# Side-chain chemistry at a nanobody interface with an AMED_5909 family protein

A helical surface that mixes aromatic, aliphatic and charged side chains poses a double problem: a binder must cover the nonpolar groups without leaving their polar neighbours stripped of water and unpaired. The target here, an AMED_5909 family protein from *Amycolatopsis*, presents such a surface to a nanobody.

Target sequence, possibly a single domain: MNTKTEPQTLRAAHDTASGRRPAPDANLSAWLAFHQSNARMYRTVADVDRGHHHEALYWVGYETRKAGEVSARIEAEKAKHN

Starting nanobody: EVQLLESGGGLVQPGGSLRLSCAASGFTFSSSYMYWVRQAPGKGPEWVSTISGSGGSTYYADSVKGRFTISRDNSKNTLYLQMNSLRAEDTAVYYCAKLEEKNNGEYKEYRGQGTLVTVSS

The predicted pose of the binder on its target:
Amino acid sequence: MNTKTEPQTLRAAHDTASGRRPAPDANLSAWLAFHQSNARMYRTVADVDRGHHHEALYWVGYETRKAGEVSARIEAEKAKHN
Amino acid sequence: EVQLLESGGGLVQPGGSLRLSCAASGFTFSSSYMYWVRQAPGKGPEWVSTISGSGGSTYYADSVKGRFTISRDNSKNTLYLQMNSLRAEDTAVYYCAKLEEKNNGEYKEYRGQGTLVTVSS
């Protein structure tokens, strides 16, 4: 894989996240995958863009929290069918 | 459990100063990296500053470097942000945050309810 398939800077990671953001009405599974993949991406960026290490780690935490919020909504939808 | 409570926000004129505080409980404060983040109305969050557990290492966003100072008092479990030379673009809700490192390098963010800083002439 070359550098264009994985962001090597925090700026590139932000651009990638923005460009793959689901439509507002996308299903919850799409939103969950989005936030989970962003968290993994920012975790990698924290290691390779050393000048932005702590800033990138903040974004890992942020995306993890957003993924947790979506997971909670998915569980709430399941409870409606029980 | 982890609790973070921000205070000290308010209305100030451009060029003014404010000092924010964050009371922490429910974790070993002195060993935790602490963060200030802000979110302007209708916008996404913005990382502002980070401080190591001891306070020996500090990091700032370029937009605030030279104007803001992060500090901590581990005997009071309190995090601070001294904001000088405030500008209209500093208007935001300010949150203090900590990250909990999970296994495999994942992190979970905890943050407080925030404190509003309004910079207006």

Residues are numbered sequentially along each chain, not by an antibody convention. All structures and outcomes are computed predictions, and none is an experimental measurement.

Initially, binder Y33, T50 and Y59 surround target H54, while binder Y35, V37 and W47 meet target Y58. CDR3 contributes L99, Y107 and E109. Each mutant is compared with its parent, the best design up to that point.

## 1. L99K and E109D

The binder bearing L99K and E109D is predicted to engage the target far less tightly than the parent does. In the parent, L99 rests against target L57, while E109 hydrogen-bonds to target Y58 and forms a salt bridge with target R65. The mutant cannot be placed reliably. A charge beside leucine, a shorter acidic side chain, or both may be responsible. Neither substitution is kept.

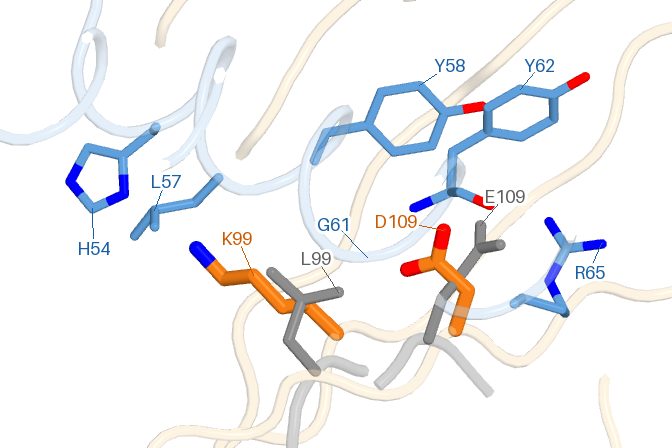
L99K and E109D near target L57, Y58 and R65, with old side chains gray, new ones orange and target residues blue. Throughout, dashed lines are the polar contacts of just the one model drawn; the description keeps to bonds found in a majority of the models.

## 2. K108G

The K108G variant roughly keeps its predicted affinity. This CDR3 lysine only grazes target G61, and glycine makes similarly marginal contact with target G61 and T64. The side chain seems to contribute little, and the parent is retained.

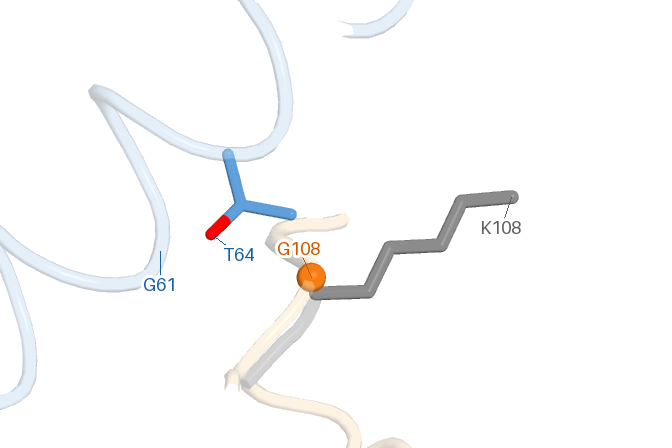
K108G beside target G61 and T64.

## 3. E109T

With E109T, modelled binding weakens. Glutamate lies against target Y58 and G61 and pairs with target R65, whereas the mutant has no dependable bound structure. Threonine, short and neutral, probably cannot reproduce those interactions. E109 stays.

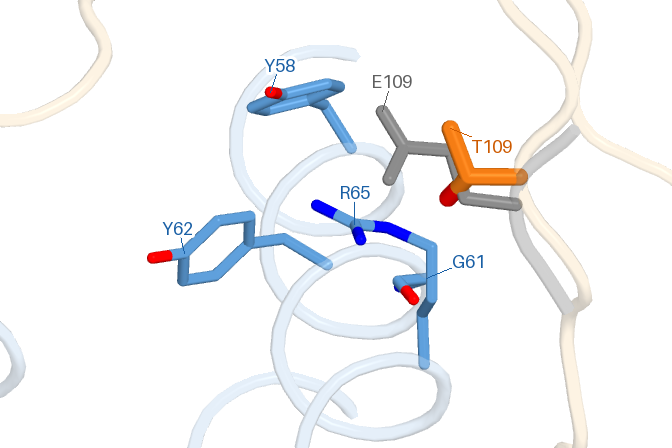
E109T near target Y58, G61, Y62 and R65.

## 4. Y59N

Predicted binding after Y59N is stronger. The CDR2 tyrosine leans on target H54, while asparagine makes no consistent contact with the target. However, binder Y33 gains a hydrogen bond to that histidine, suggesting that removing one ring lets another align better. This mutant becomes the parent.

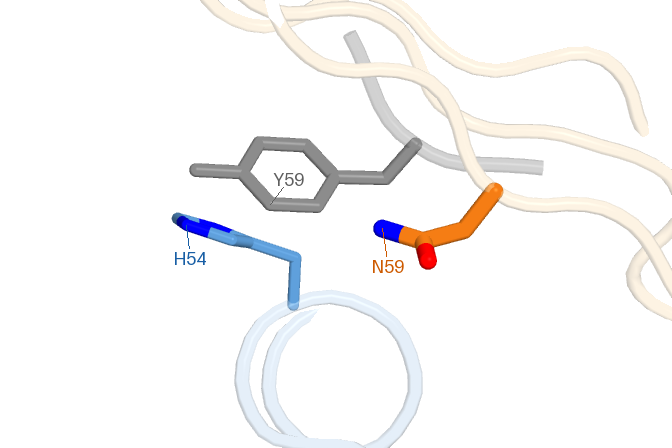
Y59N beside target H54.

## 5. L99F

Carrying L99F, the binder falls far short of the parent in computed binding. Leucine, in CDR3, now touches both target L57 and Y58, but no reliable arrangement emerges with phenylalanine. Since both are hydrophobic, size or shape is the likelier difficulty. The substitution is dropped.

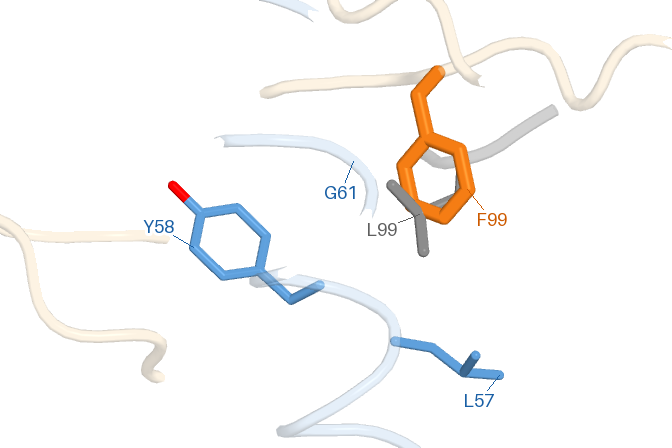
L99F near target L57, Y58 and G61.

## 6. Y33F

The binder bearing Y33F is expected to hold the target much less tightly than the parent does. In CDR1, Y33 both rests on target H54 and hydrogen-bonds to it. Phenylalanine lacks only the hydroxyl, yet the mutant's placement becomes uncertain, which points to an important role for that group. Y33 is retained.

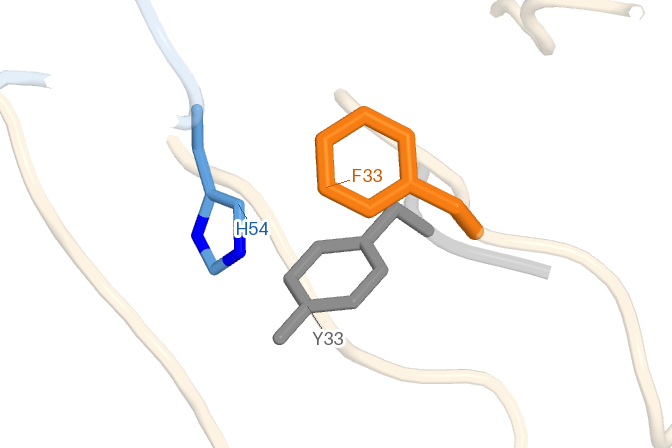
Y33F beside target H54.

## 7. L99Y and E109M

The variant combining L99Y and E109M loses much of its predicted affinity. Tyrosine adds bulk where leucine meets target L57 and Y58, and methionine removes the carboxylate that engages target Y58 and R65. No trustworthy complex results, and the two effects cannot be separated. Both substitutions are discarded.

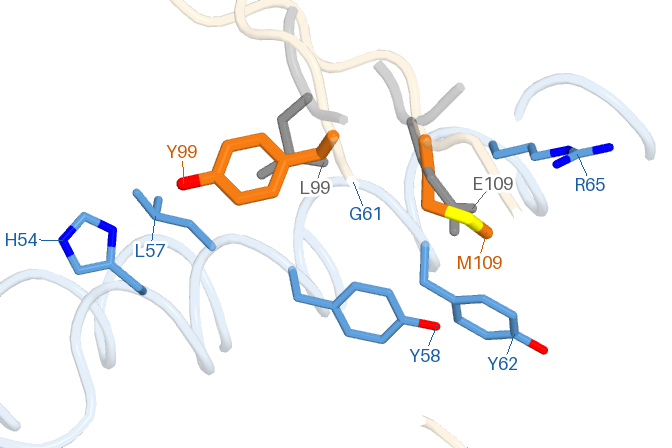
L99Y and E109M near target L57, Y58, G61 and R65.

## 8. Y33L

With Y33L, computed binding weakens sharply. Leucine has neither the ring nor the hydroxyl that tyrosine presents to target H54, and the binding geometry is unresolved. Hydrophobicity alone appears insufficient here, and the parent stands.

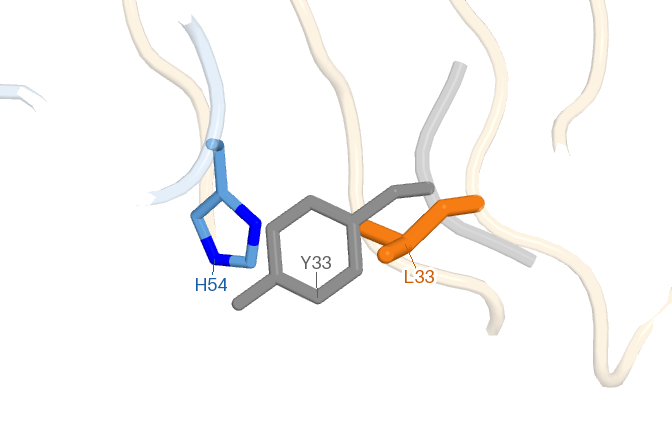
Y33L beside target H54.

## 9. Y33Q and E109Y

Binding after Y33Q and E109Y is predicted to be far weaker. Both new residues can form hydrogen bonds, but glutamine offers target H54 no ring, and tyrosine offers target R65 no negative charge. Either loss could matter, and the mutant yields no reliable contacts to inspect. Neither substitution is carried forward.

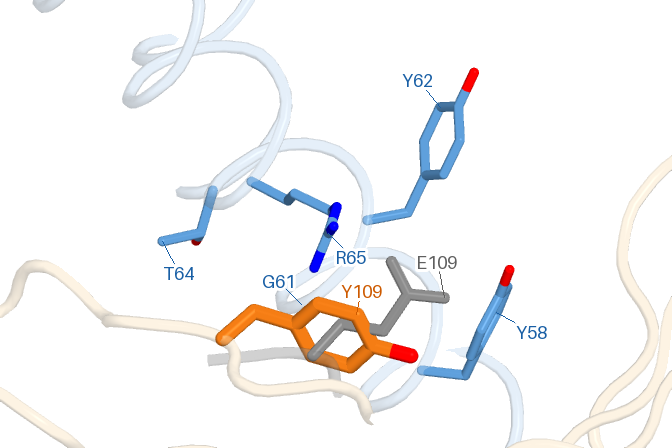
E109Y near target Y58, G61, Y62, T64 and R65.

## 10. Y33M

The binder carrying Y33M greatly underperforms the parent in modelled binding. Methionine still lies against target H54, but the hydrogen bond disappears. Together with Y33F and Y33L, this suggests that covering the histidine is inadequate without a well-placed polar partner. Tyrosine remains.

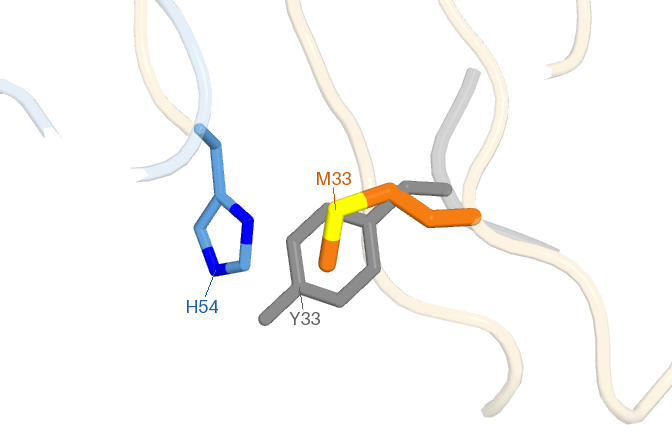
Y33M beside target H54.

## 11. T50H

The binder bearing T50H is predicted to engage the target far more tightly than the parent does. Threonine in CDR2 scarcely reaches target H54, whereas histidine settles against both target H54 and E55. Binder Y35 also gains packing against target H54, and binder E109 adds a hydrogen bond between its backbone and that of target G61, although binder W47 loses its contact with target Y58. The larger polar ring plausibly fills underused space and seats the binder more closely. T50H joins Y59N in the parent.

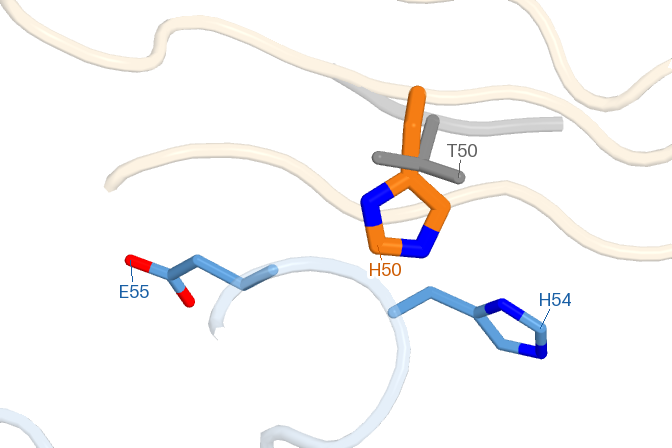
T50H beside target H54 and E55.

## 12. Y107L and K108A

The variant with Y107L and K108A gains predicted affinity. Leucine preserves tyrosine's contact with target L57 and its backbone hydrogen bond to target T64, but gives up target V60. Alanine rests on target T64, which lysine only brushes, and binder E106 joins it there. Meanwhile, binder G105 loses a backbone hydrogen bond to target R43, and binder E109 loses contact with target Y62. Smaller side chains may let CDR3 settle against the helix, although neither substitution can be credited alone. Both enter the parent.

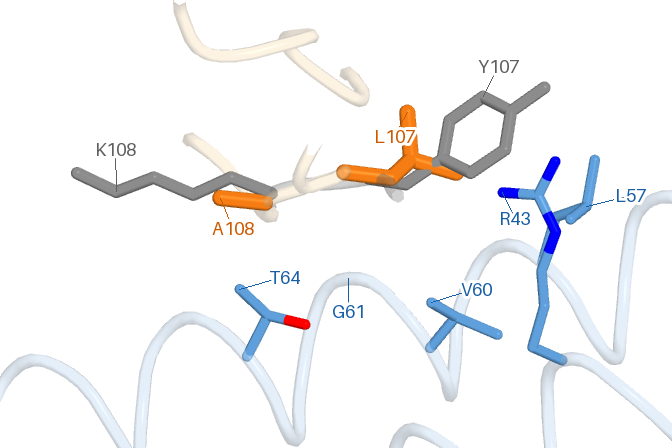
Y107L and K108A near target R43, L57, V60 and T64.

## 13. L107D

With L107D, predicted binding deteriorates greatly. Aspartate loses leucine's contact with target L57 and the backbone hydrogen bond to target T64, making only glancing contacts. Binder Y35, H50 and E106 also lose some packing, though binder A108 now meets target R65. A short, charged group probably suits this nonpolar patch less well than leucine or tyrosine does. L107 is kept.

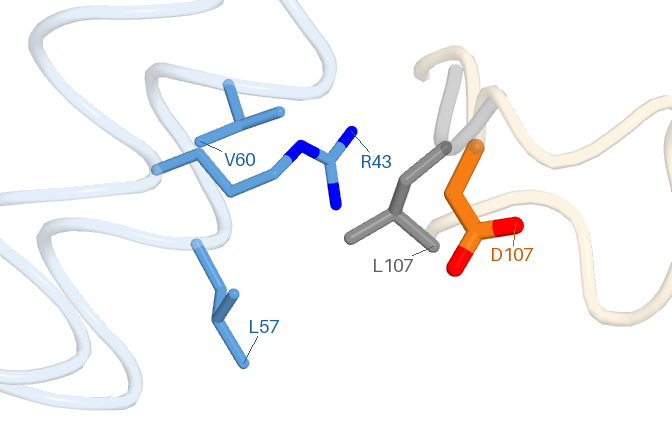
L107D near target R43, L57 and V60.

## 14. Y35R

Computed binding after Y35R is much weaker. This CDR1 tyrosine touches target H54 and Y58 and hydrogen-bonds to the backbone of the former. With arginine, the binder has no well-defined position, perhaps because a flexible cation cannot replace a rigid ring that positions a hydroxyl. The parent is unchanged.

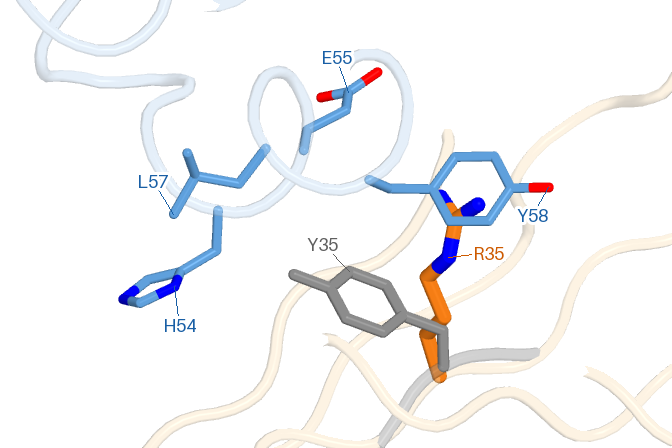
Y35R, overlaid on the parent's pose, near target H54, E55, L57 and Y58.

## 15. H50T and L99F

Carrying H50T and L99F, the binder trails far behind the parent in predicted binding. Threonine exchanges histidine's packing against target H54 and E55 for a faint touch on the former. Phenylalanine still meets target L57 and Y58, but CDR3 loses backbone hydrogen bonds to target G61 and T64 while regaining one to target R43. The earlier single substitutions suggest that both changes are costly, in unknown proportions. Neither is adopted.

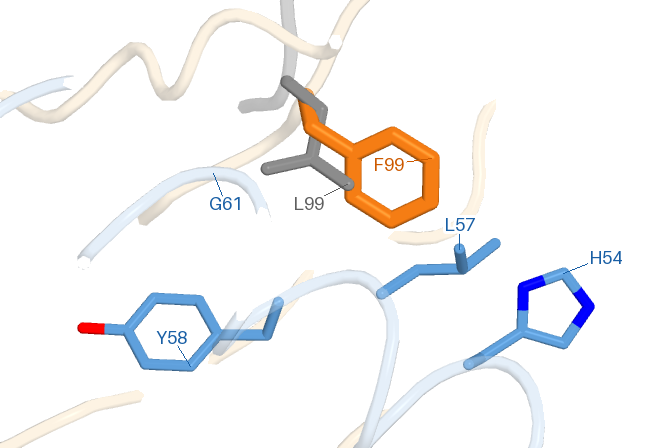
L99F near target H54, L57, Y58 and G61.

## 16. E109L

The binder bearing E109L is expected to engage the target far less tightly than the parent does. Leucine lies against target Y58, G61 and Y62, with a backbone hydrogen bond to target R65. However, the salt bridge and the hydrogen bonds to target Y58 and G61 vanish, and binder L107 and A108 lose their interactions with target T64. Nonpolar contact apparently cannot compensate for glutamate's polar interactions, and E109 is retained.

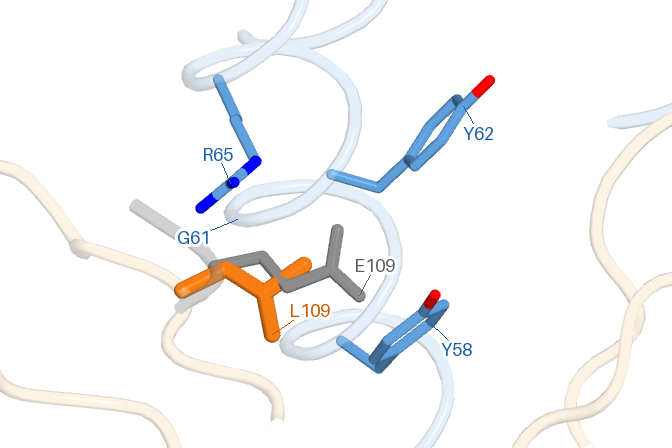
E109L near target Y58, G61, Y62 and R65.

## The resulting design and the preferences of the site

The best design carries T50H, Y59N, Y107L and K108A. Its interface is modelled with confidence, and its predicted binding is far stronger than that of the starting nanobody.

Final sequence: EVQLLESGGGLVQPGGSLRLSCAASGFTFSSSYMYWVRQAPGKGPEWVSHISGSGGSTNYADSVKGRFTISRDNSKNTLYLQMNSLRAEDTAVYYCAKLEEKNNGELAEYRGQGTLVTVSS

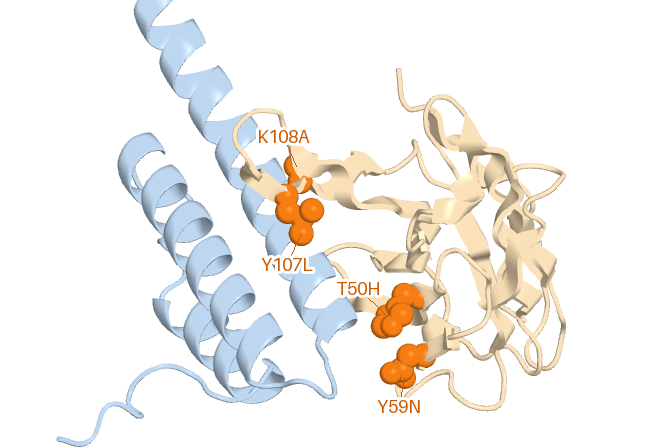
The final complex, with the target pale blue, the binder pale orange and side chains that differ from the start as orange spheres.

Around target H54, the predictions favor rings with polar groups: tyrosines at binder positions 33 and 35, each supplying a hydrogen bond, and histidine at 50, which also reaches target E55. Nearby, at binder position 59, asparagine is preferred to tyrosine. Framework residues V37, P45 and W47 cover target E55, Y58, W59 and Y62, though alternatives to them are untested.

In CDR3, the predictions favor leucines at 99 and 107 against target L57, the latter accompanied by alanine at 108, and glutamate at 109 to link target Y58 and R65. They disfavor aromatic bulk at binder position 99, aspartate at 107, arginine at 35, and replacements at 33 or 109 that preserve packing but surrender the polar interaction.